# Designing a nanobody against a DUF1573 domain-containing protein

The target is a DUF1573 domain-containing protein from Flavobacteriales.

Target sequence: MKKFLTFVFLAFFGVMAYAQDAQITFKAEEIDYGTIKQGADGVRIFEFTNTGKAPLVIANAYSSCGCTVPTWTNQPIAPGAKGKIEVRYDTNRVGPISKTITVQSNAKDAPTKTLRIRGTIVQ

Starting nanobody, numbered sequentially along the chain: EVQLVESGGGLVQAGGSLRLFCAASGFTISNYYMAWLRQAPGKRREWVALISPGGSTIYADSVKDRFTISRDNAKNTVSLQMNSLKPEDTAIYFCARFMAIVRELWGQGTQVTVSS

Modelled complex:
């Protein structure tokens, strides 16, 4: 019993030195719509995981133009849990898709993350 | 001046209950995520519970179904109801204002001691 308790103290002490941070890890940071017809479904999902050890909160998500409308998981994301950034592109816009979405969060190493969509809308 | 002040800590027997309170001054909590964290002797500070401005809650696995975070925006307070307390819940408990981009604000903490 005494040896077991002493060993646990030493091992536990090593673990006690690190800090808790939120981290955001996207399954993919770019989505290709491919070639799709005008008026097709413009919704795509960027799935992410909180790979940190503290709650992750998405503060904001925005794009470079009104043609691309992001929405996001508006609840805190526990460590290990998943969330999403839903992006709606206006597929009535014939021509190339090349847009970015900026995601702001409390993630320690990536407080600002850039996502990309590409593709082509044809008649 | 912006402050968070925790209260309600104390000594309680295992299996007992305790309610912690956090009073905010110098700002209004209604637009902020608010959190409880704890630090046991010789351990890292760990999150316990988080509550969004809209009232959504998440909990650390170790306290889930035993602890309840709540907010009273009218009184500018956050509370933590702690039920079925265990010796491993012994820690200093901190209230925090949580924001994605600005520095977190912390109180000085309140001690909770759970005896076997």

The structures and binding effects described here all come from computation, and none has been observed experimentally.

## The CDR loops at the target surface

What happens when the nanobody takes Ser56 to Thr, Ile101 to Leu and Glu104 to Asp?

Prediction: The variant is expected to be a weaker binder than the parent sequence, meaning the best design so far, which is kept until a variant beats it. In the parent, Ile101 of CDR3 rests on target Gln104, Ser56 of CDR2 grazes target Gln75 and Pro76, and Glu104 makes no lasting contact. The variant has no reliable pose, so the loss cannot be traced to one substitution.

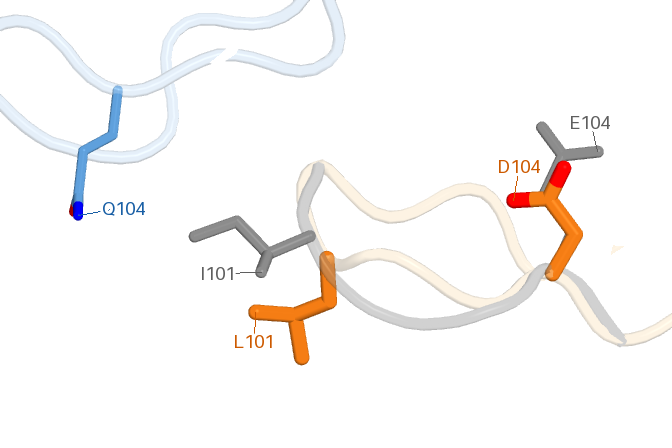
Ile101 to Leu and Glu104 to Asp are overlaid on the parent pose near target Gln104, with old side chains gray, new ones orange and target residues blue. Throughout, dashed lines are the polar contacts of just the one model drawn; the text follows the consensus of the predictions, so the two can differ.

How does the nanobody fare with Tyr33 to Phe, Ser52 to Lys and Phe98 to Leu?

Prediction: The combination is predicted to impair binding. Tyr33 of CDR1 lies against target Val57 and Pro76, Phe98 of CDR3 against target Val57 and Asn106, and Ser52 of CDR2 just reaches Pro76. Losing a hydroxyl, shrinking Phe98 or adding a long, charged lysine could each matter, but the pose is too uncertain to say.

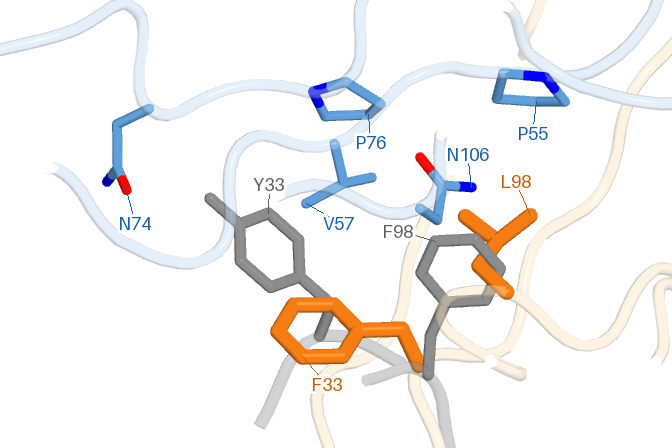
Tyr33 to Phe and Phe98 to Leu are shown with target Val57, Pro76 and Asn106.

What about Tyr33 to Leu with Ile101 to Asp?

Prediction: This variant is expected to be a weaker binder. No dependable pose replaces the one that sets Tyr33 on target Val57 and Pro76, and Ile101 on target Gln104. Leucine remains hydrophobic, whereas aspartate brings a charge that may be costly to shield from water.

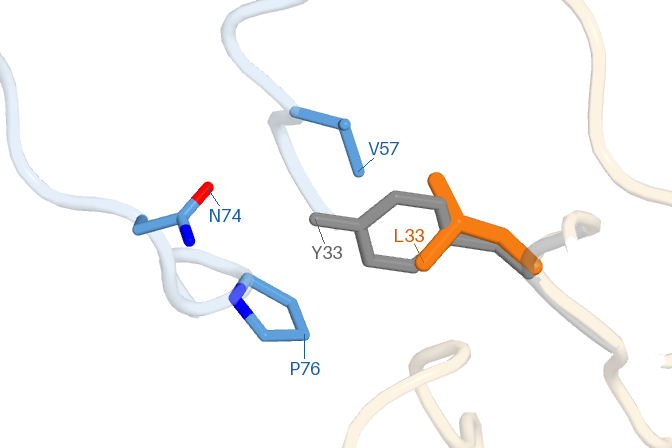
Tyr33 to Leu is overlaid on the parent pose beside target Val57 and Pro76.

Suppose Leu50 to Gly is paired with Ile101 to Tyr: what follows?

Prediction: The pair is predicted to impair binding severely. Leu50 of CDR2 covers target Pro55 and Pro76, and glycine has no side chain to do that job. Tyrosine also adds bulk where Ile101 meets target Gln104. With no trustworthy pose, either could be responsible.

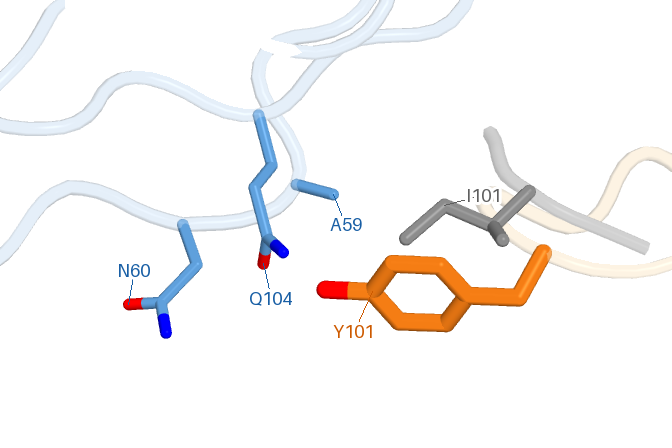
Ile101 to Tyr is overlaid on the parent pose near target Ala59, Asn60 and Gln104.

What is the effect of Tyr33 to Trp and Ile58 to Val?

Prediction: A weaker binder is expected, and its placement is uncertain. Ile58 of CDR2 spans target Pro55, Pro76 and Ala78, and valine may be too short to do the same. Tryptophan might also crowd target Val57 and Pro76.

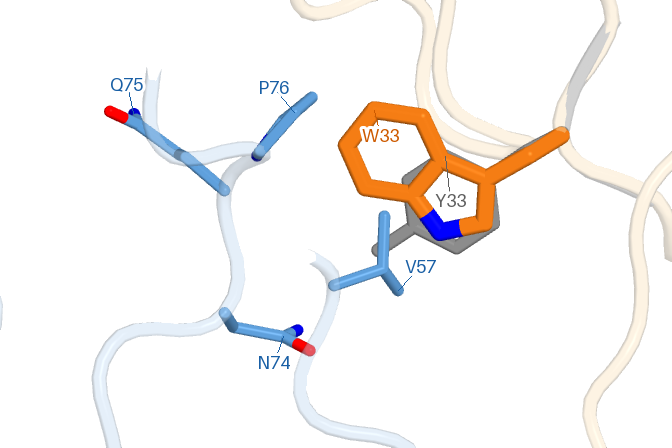
Tyr33 to Trp is overlaid on the parent pose beside target Val57, Gln75 and Pro76.

What comes of Tyr33 to Leu, Leu50 to Val and Val102 to Arg?

Prediction: These substitutions are predicted to improve binding, and the variant becomes the parent sequence. Leu33 keeps target Val57 and Pro76, and Val50 keeps target Pro55 and Pro76. Position 102 in CDR3 has no stable contact before or after. The pose shifts: binder Ala100 gains target Val57 and leaves Asn106, while framework Arg44 leaves target Tyr18.

Smaller hydrophobic side chains may let the nanobody settle differently on these nonpolar residues, though no substitution can be credited alone. Leu33 also appeared in the weaker variant with Asp101, which casts suspicion on the aspartate.

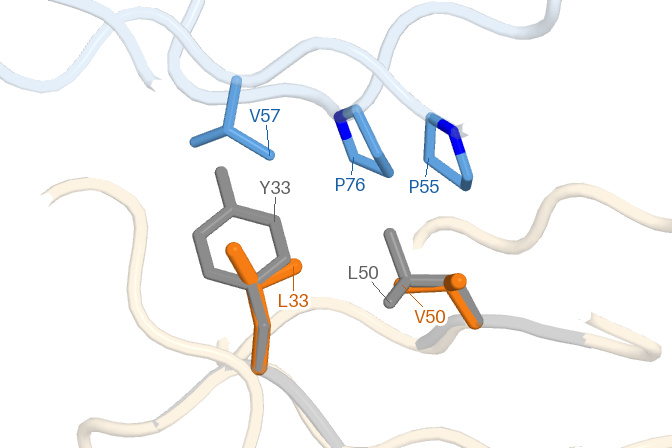
Tyr33 to Leu and Leu50 to Val are shown at target Pro55, Val57 and Pro76, with the previous binder overlaid on the new pose.

## CDR2, CDR3 and the patch from target Pro55 to Ala59

On this parent, what do Ile58 to Val and Ile101 to Ser do?

Prediction: They are predicted to impair binding. Ile58 still spans target Pro55, Pro76 and Ala78, while Ile101 now sits on target Ala59. Both substitutions remove hydrophobic surface from a contact, a plausible cost, although no firm pose emerges.

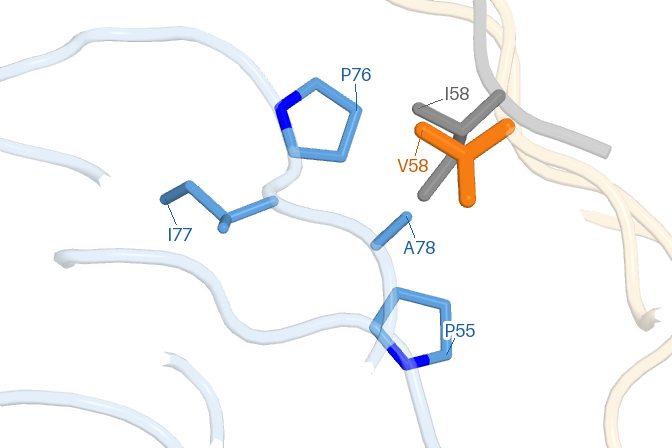
Ile58 to Val is shown with target Pro55, Pro76 and Ala78.

How about Val50 to Phe together with Phe98 to Leu?

Prediction: The variant is expected to be a much weaker binder, with no convincing pose. A phenyl ring may not fit where Val50 meets target Pro55 and Pro76, and leucine lacks the flat face that Phe98 offers target Val57.

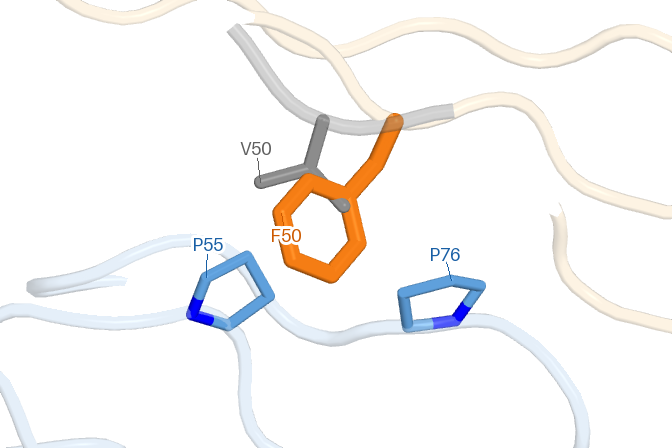
Val50 to Phe is shown with target Pro55 and Pro76.

What if the substitutions are Val50 to Thr, Ser52 to Thr and Phe98 to Ser?

Prediction: This set is predicted to impair binding greatly. Ser52 only brushes target Gln75 and Pro76, but Val50 and Phe98 lie on nonpolar target residues: Pro55 and Pro76, and Val57, respectively. Those side chains offer a hydroxyl no hydrogen-bond partner, which may explain why the variant finds no reliable pose.

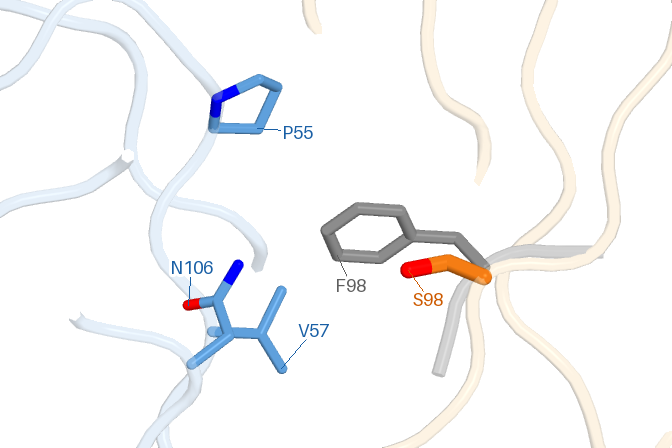
Phe98 to Ser is overlaid on the parent pose near target Pro55, Val57 and Asn106.

Within CDR3, what results from Ala100 to Gln and Arg103 to Ile?

Prediction: The result is expected to be a weaker binder. Ala100 nestles against target Val57 and Ala59, whereas Gln100 holds no lasting contact and the pose moves. Position 103 has no stable contact either way. The longer, polar glutamine may suit that patch poorly.

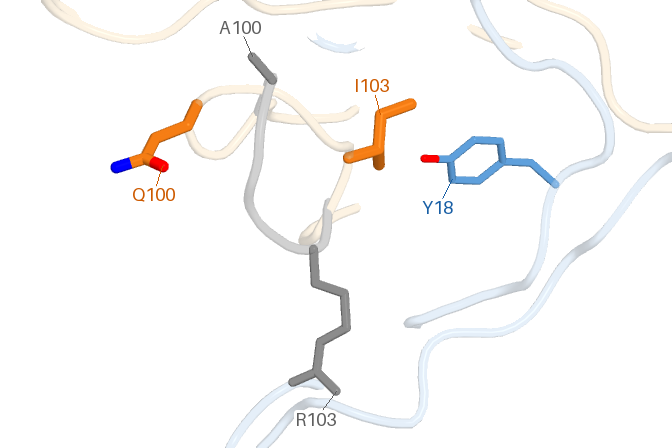
Ala100 to Gln and Arg103 to Ile are shown with target Tyr18, the previous binder overlaid on the new pose.

And Phe98 to Asn with Ile101 to Val?

Prediction: The pair is predicted to impair binding, and the pose is unresolved. Asparagine puts a polar amide where Phe98 covers target Val57, and valine shortens the side chain facing target Ala59. Both plausibly weaken hydrophobic packing.

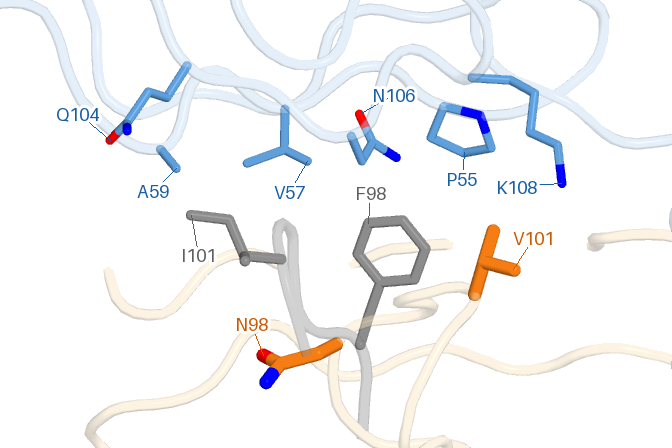
Phe98 to Asn and Ile101 to Val are overlaid on the parent pose near target Val57, Ala59 and Asn106.

How does Ile101 to Leu play out alongside Arg103 to Tyr?

Prediction: This variant is expected to be a much stronger binder and becomes the parent sequence. Where Ile101 touched only target Ala59, Leu101 also reaches Ser105 and Asn106. Tyr103 skims target Pro55, where arginine had no stable contact. As the pose shifts, binder Ser56 gains target Gln75, Leu33 loses target Val57, and Ala100 loses target Val57 and Ala59.

Leucine branches farther from the backbone than isoleucine, which may suit this site, although Tyr103 could share the credit. Leu101 was also in the first, weaker variant, so its value probably depends on the surrounding residues.

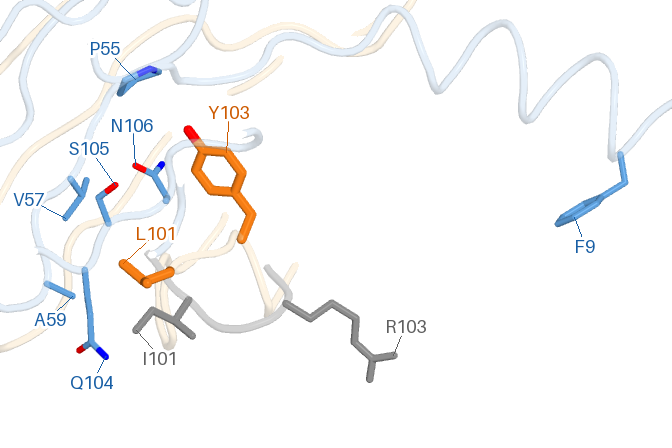
Ile101 to Leu and Arg103 to Tyr are shown with target Pro55, Ala59, Ser105 and Asn106.

## CDR1 and CDR3, from target Pro76 to Asn106

What follows from Met34 to Val, Leu101 to Thr and Tyr103 to Arg?

Prediction: The three are predicted to impair binding sharply, leaving no dependable pose. Threonine is shorter and more polar than the leucine lying on target Ala59, Ser105 and Asn106, and arginine replaces the ring beside target Pro55. Met34 of CDR1 has no stable target contact, so any effect there is probably indirect.

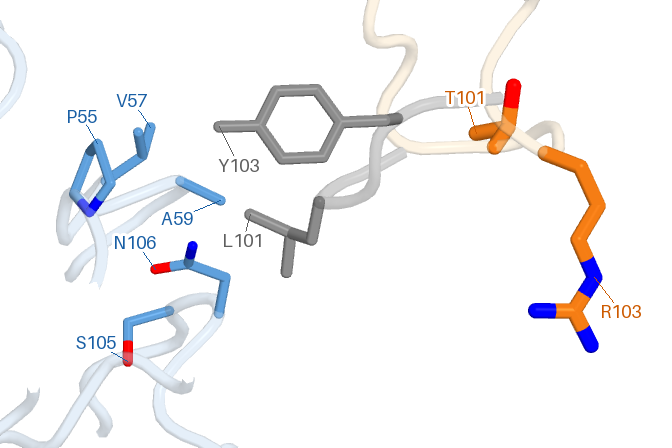
Leu101 to Thr and Tyr103 to Arg are overlaid on the parent pose near target Pro55, Ala59, Ser105 and Asn106.

What do Leu33 to Thr and Leu101 to Ala bring?

Prediction: A much weaker binder is expected. Thr33 only grazes target Pro76, which Leu33 rested against, and binder Phe98 loses target Asn106. Yet Ala101 keeps target Ala59, Ser105 and Asn106 and adds Val57, while binder Ser52 gains Pro76. Contacts alone explain the size of the loss poorly; a methyl group may touch these neighbors while burying little surface.

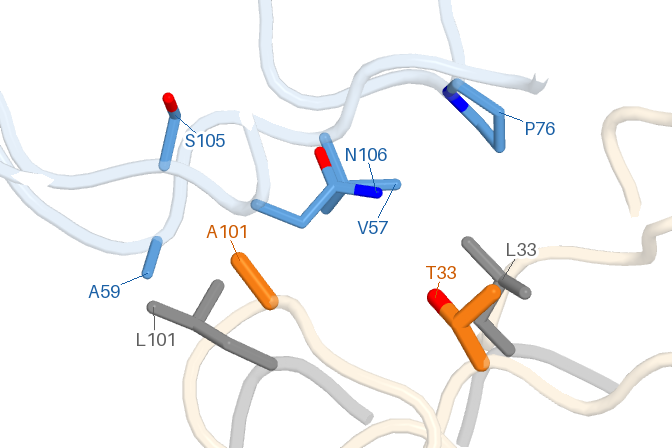
Leu33 to Thr and Leu101 to Ala are shown with target Val57, Ala59, Pro76, Ser105 and Asn106.

What happens with Leu33 to Ile and Ser56 to Asn?

Prediction: The pair is predicted to improve binding and is carried into the parent sequence. Ile33 keeps target Pro76 and recovers Val57. Asn56 rests on target Gln75 as serine did, and adds a hydrogen bond to it, a natural pairing for amide side chains. Binder Ser52 also settles onto Pro76. Either substitution, or both, may account for the gain.

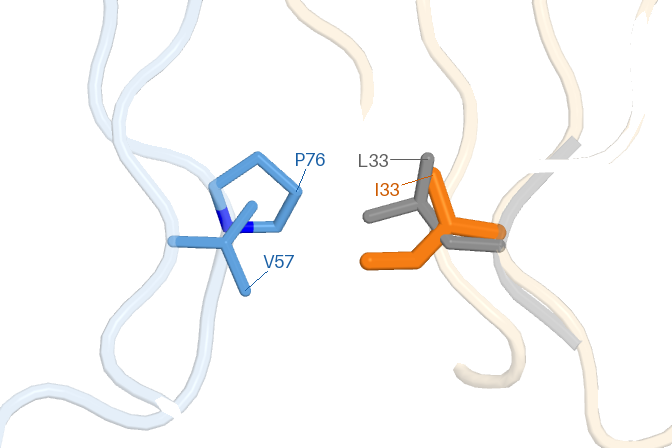
Leu33 to Ile is shown with target Val57 and Pro76.

How does the design respond to Ser52 to Val and Leu101 to Ile?

Prediction: It is expected to be a far weaker binder. Val52 still meets target Pro76, but Ile101 gives up target Ala59 and Ser105, keeping only Asn106. Binder Ile33 loses Pro76, and Ile58 loses target Ala78. Branching next to the backbone, at either position, may push the surfaces out of register.

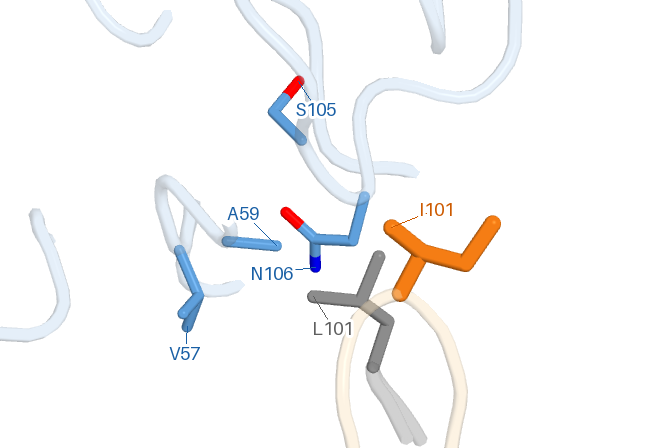
Leu101 to Ile is shown with target Val57, Ala59, Ser105 and Asn106.

What about Ile33 to Tyr with Leu101 to Ile?

Prediction: These substitutions are predicted to impair binding heavily. Tyr33 retains target Val57 and Pro76, but Ile101 loses target Ala59 and Asn106 and merely brushes Ser105. Binder Ser52 also leaves Pro76. The recurring loss of contact at position 101 suggests that side-chain shape matters there, since leucine and isoleucine are isomers.

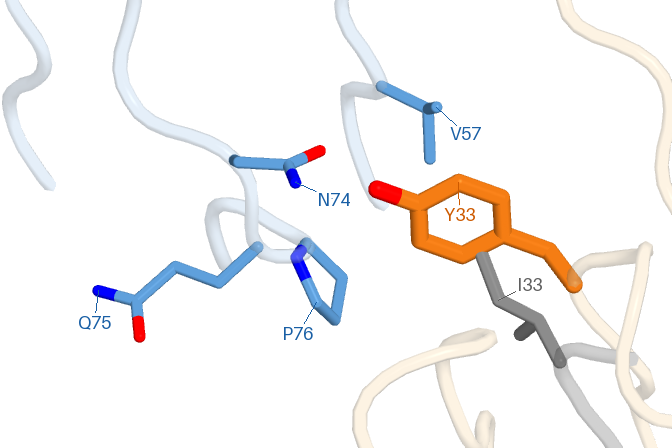
Ile33 to Tyr is shown with target Val57, Gln75 and Pro76.

What is the outcome of Ser52 to Ile, Phe98 to Thr and Leu101 to Ile?

Prediction: The variant is expected to be a much weaker binder and cannot be placed reliably. It adds bulk beside target Pro76, removes the ring lying on target Val57 and Asn106, and reshapes the side chain on target Ala59, Ser105 and Asn106. Any of these could contribute.

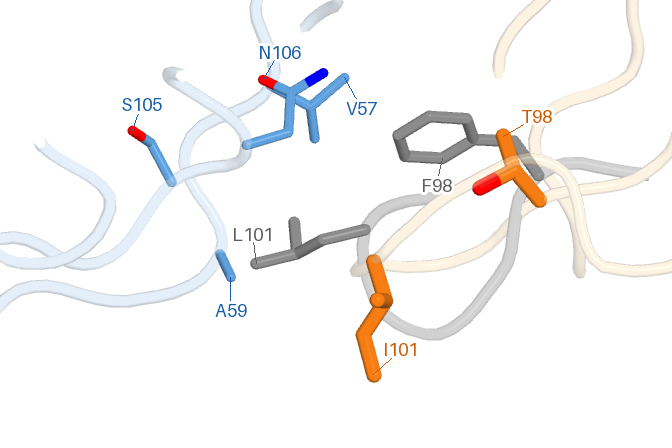
Phe98 to Thr and Leu101 to Ile are overlaid on the parent pose near target Val57, Ala59, Ser105 and Asn106.

## What the target wants from a binder

The best design carries Tyr33 to Ile, Leu50 to Val, Ser56 to Asn, Ile101 to Leu, Val102 to Arg and Arg103 to Tyr. It is expected to be a much stronger binder than the starting nanobody, and its interface is modelled with confidence.

Final sequence: EVQLVESGGGLVQAGGSLRLFCAASGFTISNYIMAWLRQAPGKRREWVAVISPGGNTIYADSVKDRFTISRDNAKNTVSLQMNSLKPEDTAIYFCARFMALRYELWGQGTQVTVSS

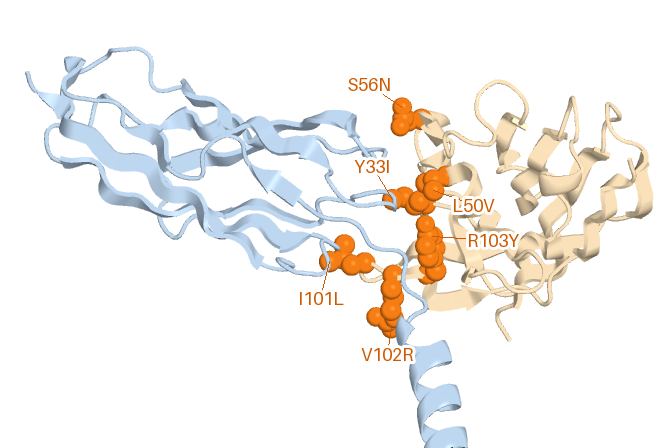
The final complex is shown with the target pale blue, the binder pale orange and side chains that differ from the start as orange spheres.

The predictions favor closely fitted hydrophobic side chains over target Pro55, Val57 and Pro76, supplied by binder Ile33, Val50, Ile58 and Phe98. In CDR3 they favor leucine at 101, against target Ala59, Ser105 and Asn106. In CDR2 they favor a small serine at 52 and an asparagine at 56 that hydrogen-bonds to target Gln75.

Two framework residues, never varied, complete the modelled interface. Arg45 rests on target Tyr18, while Trp47 lies against target Gln20, Pro55 and Pro79 and makes backbone hydrogen bonds involving target Gln20 and Lys53.

The predictions disfavor replacing Phe98, shortening Ile58, enlarging Ser52, placing glycine or a ring at 50, and putting polar side chains at 50, 100 or 101. In the final pose they also disfavor isoleucine at 101. Because every variant combined substitutions, each of these preferences is an inference from the pattern across variants.